Mutating a minibinder against a bAvd-like domain-containing protein

The target was a bAvd-like domain-containing protein from the unclassified Parcubacteria group: MTPPDKTPSVILKIRLLHKELYTIGHKLSKRDKLGIHASVEKCCLELFSMVIAAAFTHRQDKNKIVLLKTARVRCEMLANLMRTEHELGIIAEETYLHISSQMVGIGKDLNGWITYQTQKKS

The starting binder was an 89-residue minibinder: MSVEEKAAAIINQYAPPEPDVEKIEREIKEFVASGKSKEERRAIVAALRKAAPKWAFVLYLFGDLKTIKKKEEIVYRLPELLDELYDEA

In silico complex, binder last:
């Protein structure tokens, strides 16, 4: 059984995803790298920044849940952009499925955090 | 030095490879305690909260995985300390 401190945080998961997306960008045509894939990287960095900000927002501050829900929307936007890259033939199916798996994990972590934040009473 | 500048200076002590976490936490507690009213103490916590995401962003964006894994406990400890100090103010 892996100790809890060896399970990647959602912040680390998003950083690792960003690193993979950046690496994918090097393999793309200049048009795609500077076009749709630039939007992918920007969306990922925005998600990253929102989750970090949420981590340091007071547990009872109403802005914390807003940040987390906004991050969840950014995660969905990122998934839609990656689907579009796959549909346009910009990335291979294997790459898309790999990235999609990581985004599902991040989405589940954000959903769990939102649920905890919404239901916390003590 | 402004509250914001002092808060940033204290948070930046986490930057070295082997930060003295206990010392930094004592400095945070002392800084918050120096506020003369509930409002002042909460303003100091707010300044610390403003500085902390900047430190974390630099850690995660520019740090290697070994450094990130080593310091990530700070990312969990610091918000809890700040929440406690805010609540106790």
């Amino acid at each position: 059984m892996t100790p809890p401190d060896k399970t990647p945080s959602v912040i680390l998961k998003i950083r690792l995803l960003h690193k993979e997306l950046y690496t994918i960008g090097h393999k793309l045509s200049k048009r795609d790298k500077l076009g749709i894939h630039a939007s992918v990287e920007k969306c990922c960095l925005e998600l990253f920044s929102m989750v970090i900000a949420a981590a340091f927002t007071h547990r009872q501050d109403k802005n914390k849940i807003v940040l987390l829900k906004t991050a969840r929307v950014r995660c969905e936007m990122l998934a839609n952009l990656m689907r579009t890259e796959h549909e346009l033939g910009i990335i291979a199916e294997e790459t898309y499925l790999h990235i999609s798996s990581q985004m599902v994990g991040i989405g589940k972590d954000l959903n769990g955090w939102i649920t905890y934040q919404t239901q916390k009473k003590s | 030095m402004s509250v914001e500048e002092k808060a940033a200076a204290i948070i930046n002590q986490y930057a070295p490879p082997e930060p003295d976490v206990e010392k930094i936490e004592r400095e945070i507690k002392e800084f918050v305690a120096s506020g003369k009213s509930k409002e002042e103490r909460r303003a100091i916590v707010a300044a610390l909260r403003k500085a902390a995401p900047k430190w974390a962003f630099v850690l995660y964006l520019f740090g290697d995985l070994k450094t990130i894994k080593k310091k990530e406990e700070i990312v969990y400890r610091l918000p809890e300390l700040l929440d406690e100090l805010y609540d106790e103010a």

The site ran along a largely helical face of the target, from L12 and R15 past the hydrophobic F48, I52 and F56 to a loop carrying H58 and R59. The binder met it with its third and fourth helices. All structures here were computed, and each effect on binding is a prediction drawn from how the modelled interface was judged, with nothing measured. Each mutant was made from, and compared with, the baseline, meaning the best design up to that point. Mutations always refer to the binder.

1. I68F+L78F changed two residues in the fourth helix, where I68 grazed target L12 and L78 lay against target F56. With these mutations, the binder was predicted to bind much less strongly. The mutant could not be placed on the target with any confidence. Two added aromatic rings may have been too bulky, though either alone could have been responsible.

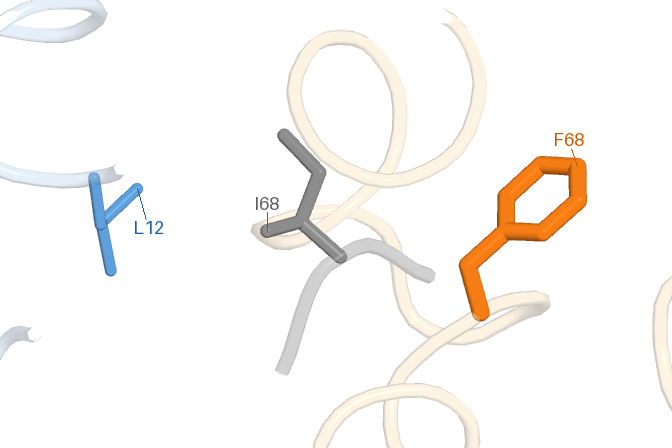
I68F near target L12, with the mutant laid onto the earlier design's pose; in the close-ups the old side chain is gray, the new one orange and target residues blue. Here and below, any dashes link polar atoms that lie close in one sampled model; the text counts only contacts that most of the models share.

2. L65W replaced a leucine that rested on target L12. Swapping it in gave a weaker predicted binder. The tryptophan still rested on L12, so the contacts did not explain the loss. Its large, rigid ring may simply have fitted less well.

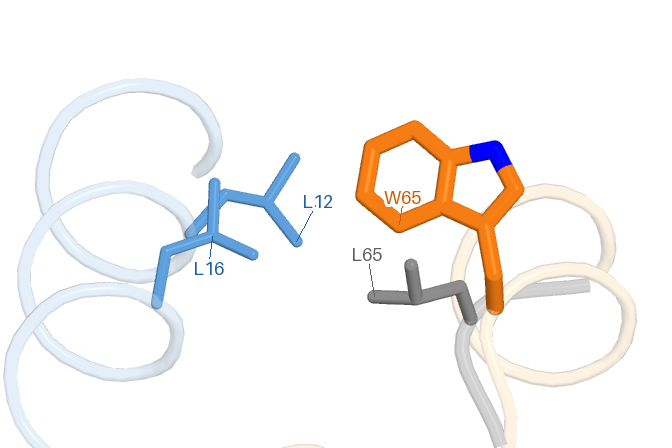
L65W with target L12 and L16.

3. P53A replaced a third-helix proline that sat against target F56. The mutation greatly improved predicted binding. A53 kept that contact, and binder R49 gained a hydrogen bond to the backbone of target F56. Binder E72 traded its hydrogen bond to target S9 for contact with target P8. Proline cannot donate a backbone hydrogen bond, so alanine probably let the helix settle more favorably around F56. This mutant became the baseline.

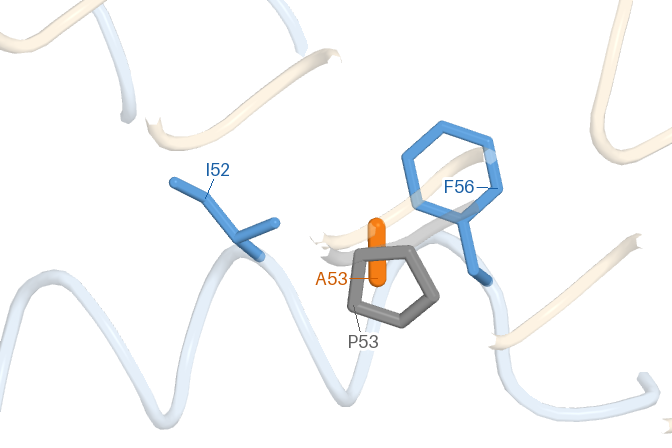
P53A with target I52 and F56.

4. I68T+D83E altered I68, which now leaned on target R15, and D83, which touched target H58 and held target R59 by a salt bridge and a hydrogen bond to its backbone. With both in place, the modelled binder engaged the target far worse than the baseline did. T68 added a hydrogen bond to R15, and E83 kept the polar links to R59. However, binder D87 lost its own salt bridge to R59, and binder P79 and E72 left target A55 and P8, respectively. The longer acid may have shifted the helix, but its effect could not be separated from that of I68T.

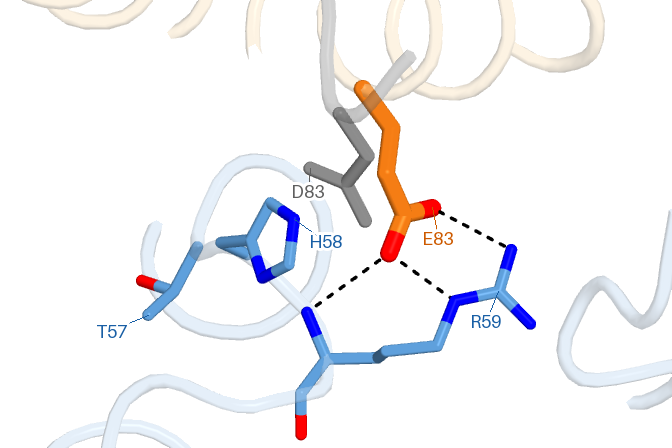
D83E with target T57, H58 and R59.

5. F57L+L61G shrank two third-helix residues: F57 covered target F48, S49 and I52, and L61 met target L45 and F48. So mutated, the binder was expected to bind far less strongly. L57 kept the same neighbors, whereas G61 only brushed target R15 and F48. Lost hydrophobic burial was a likely cause, perhaps compounded by glycine's tendency to loosen helices.

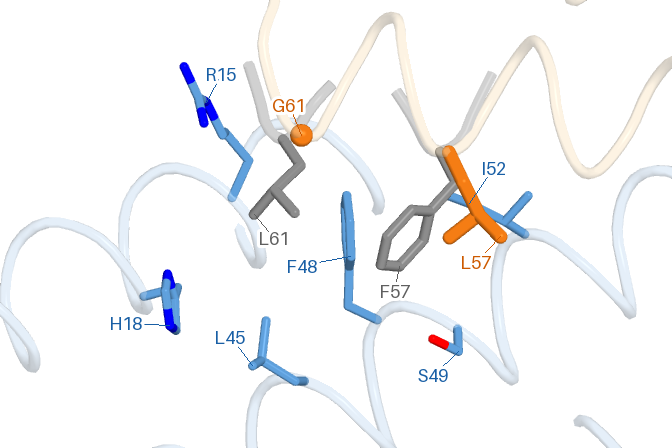
F57L+L61G with target R15, H18, L45, F48, S49 and I52.

6. K69I+Y76F changed a lysine that skimmed target L12 and a tyrosine that lay on target P8. The swap left predicted binding about level with the baseline. I69 had no lasting contact, and F76 moved to target S9. Binder E72 returned from target P8 to its hydrogen bond with S9, and binder V75 reached target F56. These contacts seemed interchangeable, and the mutations were not kept.

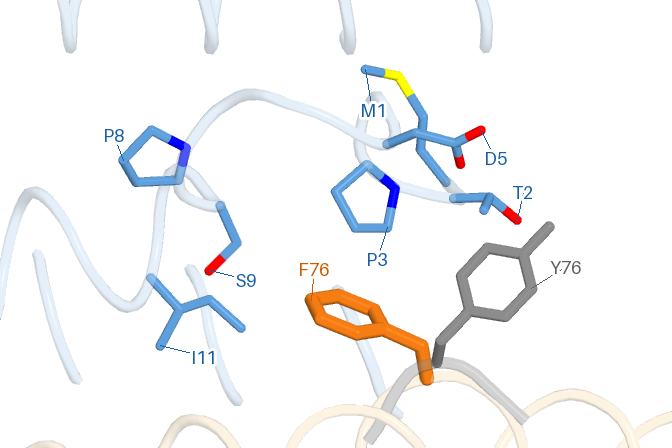
Y76F with the target's N-terminal stretch, including D5, P8 and S9.

7. L61Y+D87S changed the leucine on target L45 and F48, along with the aspartate that hydrogen-bonded to target H58 and formed a salt bridge with target R59. The pair sharply weakened predicted binding. Y61 kept its neighbors and added target H18, but S87 lost both polar links and only grazed H58. Binder F57, I68 and P79 also shed contacts. The missing charge, crowding by the tyrosine, or both could have been the cause.

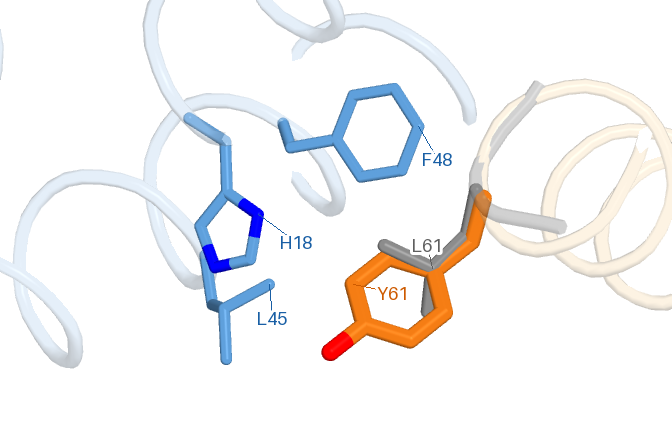
L61Y with target H18, L45 and F48.

8. D87Y changed only the aspartate that held target H58 and R59. With it in place, predicted engagement was far worse than the baseline's. Y87 lay against H58 and hydrogen-bonded to target Q60, but the salt bridge was gone. A neutral ring apparently could not stand in for a carboxylate beside arginine, which suggested that D87S had also contributed to the previous result.

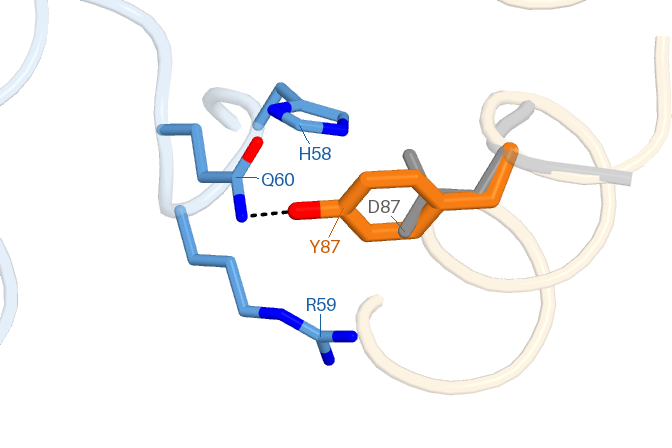
D87Y with target H58, R59 and Q60.

9. D64E lengthened an acidic loop residue at the fringe of target R15. Mutated this way, the binder was predicted to bind about as strongly as before. E64 remained only marginally in contact, so the extra reach seemed to buy nothing. The baseline stayed as it was.

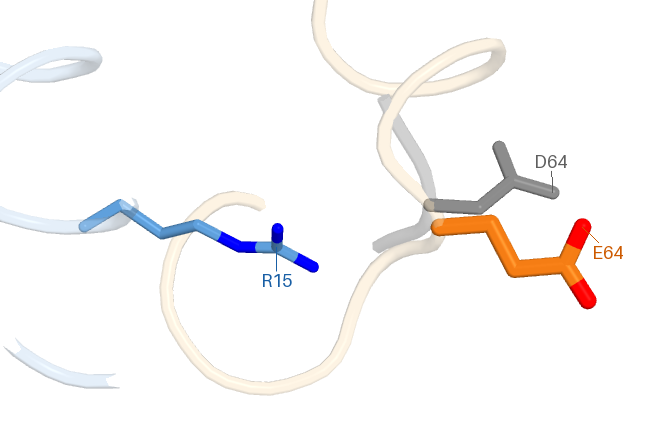
D64E with target R15.

10. E80D shortened a fourth-helix glutamate that touched target T2. Swapping it in gave a binder computed to be on a par with the baseline. D80 just brushed target M1 and T2, suggesting that contact with this tip of the chain mattered little. It was not carried forward.

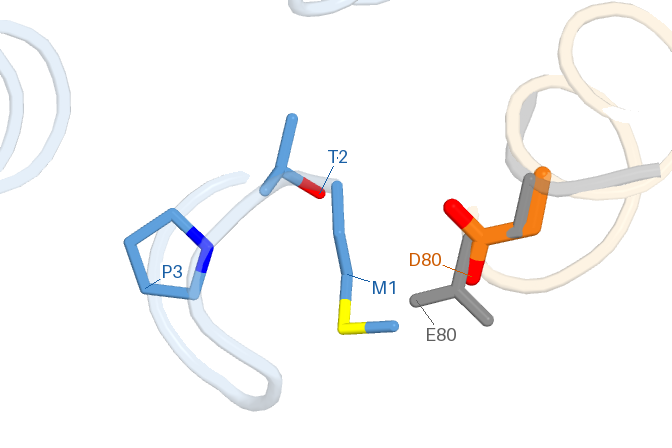
E80D with target M1, T2 and P3.

11. A56V+Y86Q changed an alanine facing target F56 and a tyrosine resting on target H58. Together they improved predicted binding. V56 now touched target I52 as well as F56, and Q86 stayed on H58. Binder D83 lost some close packing with target R59 but kept its polar links. Valine plausibly filled spare hydrophobic space, although neither mutation was tested alone. Both joined P53A in the new baseline.

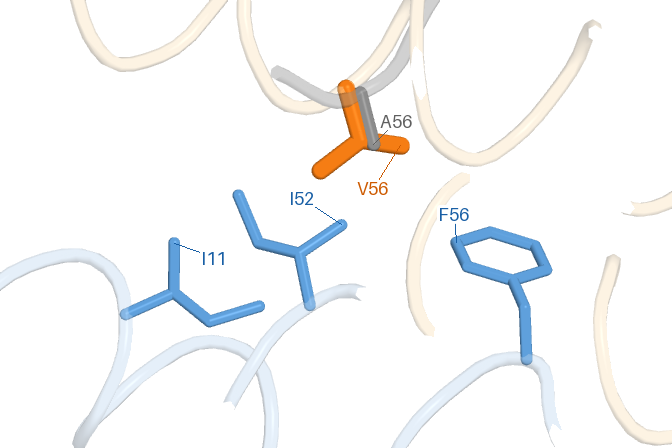
A56V with target I11, I52 and F56.

12. K6R+G63E changed a first-helix lysine that made no regular contact with the target and a loop glycine whose backbone hydrogen-bonded to target R15. With these in place, the target was predicted to be engaged about as well as by the baseline. R6 stayed clear of the interface, and E63 kept the hydrogen bond, which needs no particular side chain. Neither was retained.

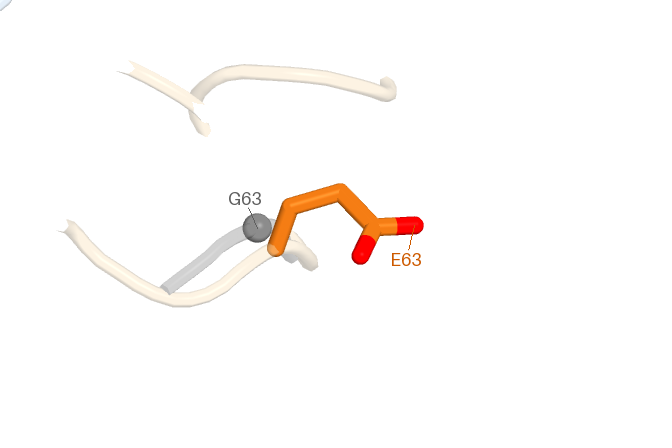
G63E, with no target residue near enough to be drawn.

13. A15S+Y76A changed a first-helix alanine away from the interface and the tyrosine that now lay on target D5. The mutated binder was expected to bind about as strongly as the baseline. Binder S15 made no persistent contact, and A76 touched target P8. As in mutant 6, the tyrosine appeared dispensable, but the baseline was unchanged.

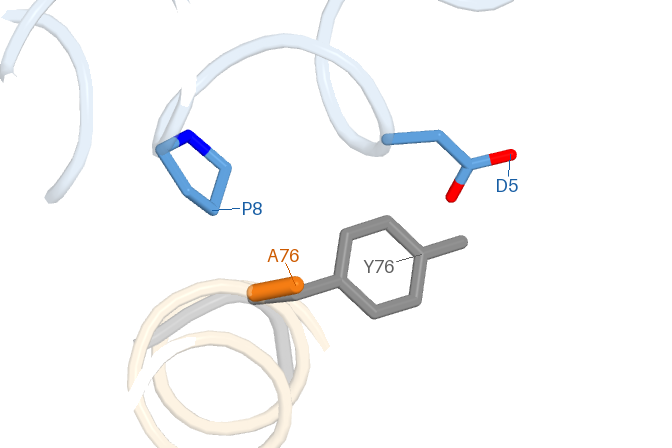
Y76A with target D5 and P8.

14. F57Y+Q86Y added a hydroxyl to the ring covering target F48, S49 and I52, and restored tyrosine where Q86 met target H58. The swap produced a predicted binder much like the baseline, and was not kept. Y57 held F48 and I52 but left S49, Y86 lay on H58, and binder V75 and Y76 picked up target P8 and P4, respectively. The tolerated reversal at 86 hinted that A56V had driven the gain in mutant 11, though F57Y clouded the comparison.

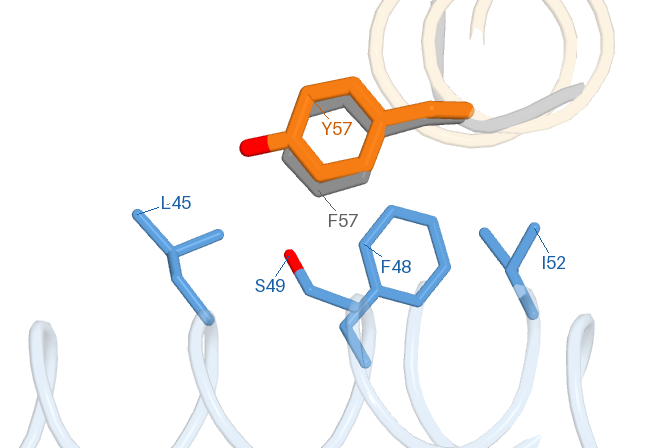
F57Y with target L45, F48, S49 and I52.

15. P79A+Q86Y replaced a fourth-helix proline nestled against target A55 and F56, and the glutamine on target H58. The pair weakened predicted binding. Y86 stayed on H58, while A79 kept F56 but lost A55. Binder A53 also slipped off F56, although binder R49 and V75 gained contact with it. Since Q86Y had been tolerated in mutant 14, P79A was the likelier cause, perhaps because this proline's ring suited the surface.

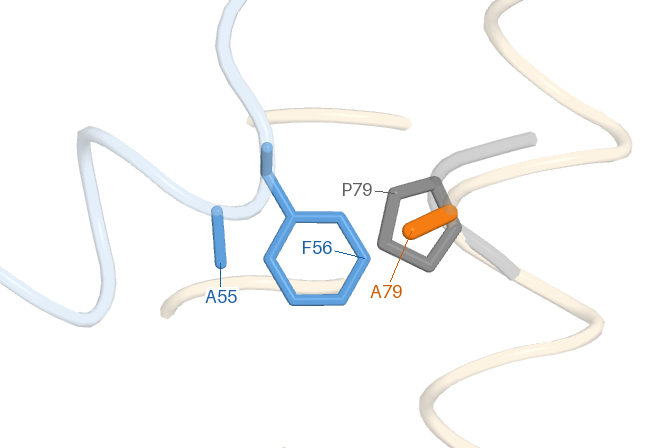
P79A with target A55 and F56.

16. L82F enlarged a leucine that only just reached target F56. With it in place, modelled engagement roughly matched the baseline's. F82 made fuller contact with F56, and binder L61 regained target L45. More contact brought no evident benefit, possibly because F56 was already well covered, and the mutation was dropped.

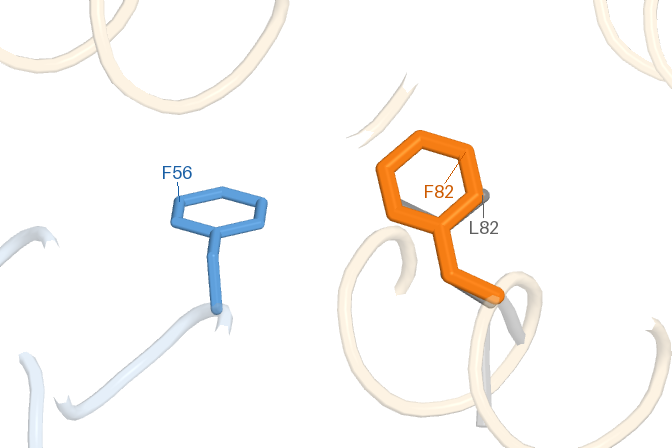
L82F with target F56.

17. Y60S+P79L changed the tyrosine that spanned target I11, L12 and F48, with its backbone hydrogen-bonded to target R15, and the proline on target A55 and F56. With these mutations, the binder was predicted to bind much less strongly. S60 kept the hydrogen bond and F48 but lost I11 and L12. L79 kept both neighbors, while binder D83 lost its hydrogen bond to the backbone of target R59. Removing the ring probably left a hydrophobic gap, though losing the proline may also have cost something.

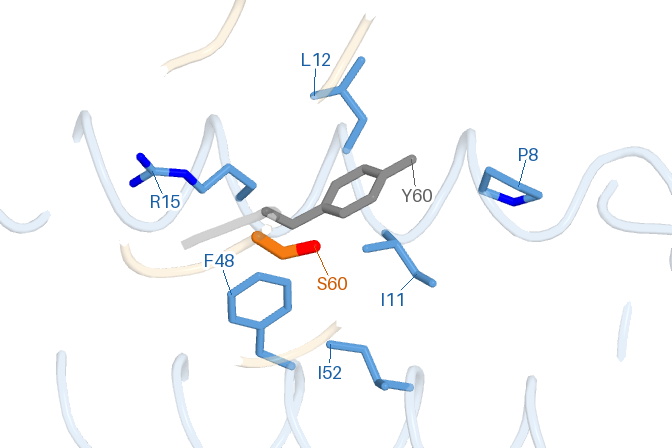
Y60S with target P8, I11, L12, R15, F48 and I52.

18. E72V+D83H changed a glutamate in faint contact with target P8 and L12, and the aspartate that touched target H58 and gripped target R59. Swapping them in gave a far weaker predicted binder. No reliable bound arrangement emerged, so there were no new contacts to read. Losing the negative charge beside R59 was a plausible cause, but E72V could not be ruled out.

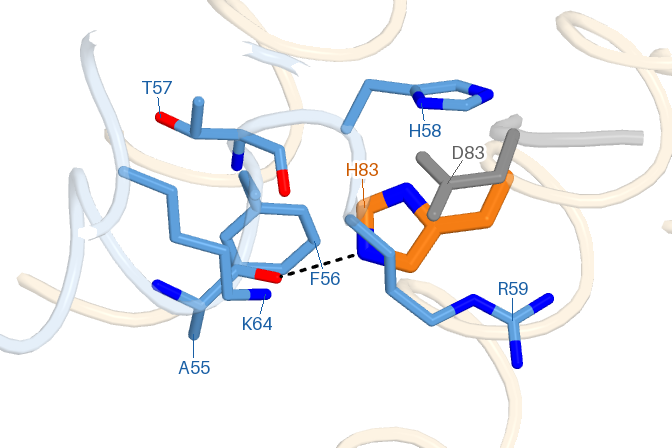
D83H with target F56, T57, H58 and R59.

The best design overall was mutant 11, carrying P53A+A56V+Y86Q. Its interface was modelled with confidence, and it was predicted to bind far better than the starting binder: MSVEEKAAAIINQYAPPEPDVEKIEREIKEFVASGKSKEERRAIVAALRKAAAKWVFVLYLFGDLKTIKKKEEIVYRLPELLDELQDEA

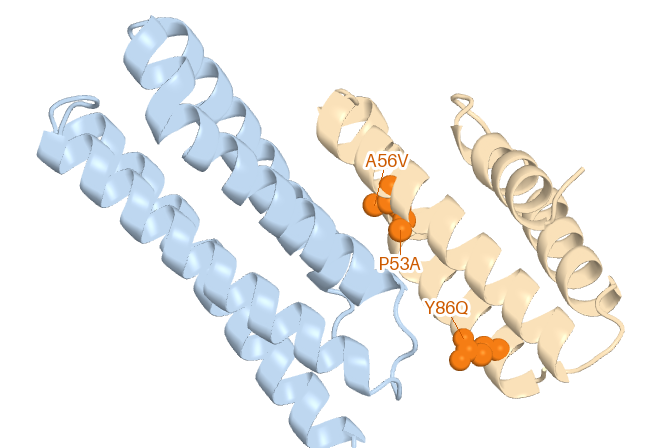
The final complex, with the target in pale blue, the binder in pale orange and the side chains that differ from the start as orange spheres.

For this target, the predictions favored a closely fitted hydrophobic core with an acidic flank. Around target I52 and F56, they preferred alanine over proline at binder position 53 and probably valine at 56, with L78 and P79 retained. Over target I11, L12 and F48, the favored designs had aromatic rings at binder positions 57 (phenylalanine or tyrosine) and 60, and leucine at 61. Target R15 was held by the binder's backbone at 60 and 63, with L65 and I68 alongside. At target H58 and R59, the predictions favored aspartate at binder position 87 and, less certainly, at 83.

They argued against tryptophan at 65 and against losing the acid at 87. On the weaker evidence of paired mutations, they also disfavored shrinking 57, 60 or 61, adding rings at 68 and 78, and replacing P79 or D83. Binder positions 6, 15, 63, 64, 69, 76, 80, 82 and 86 tolerated the substitutions tried, and an added contact was not in itself enough to improve predicted binding.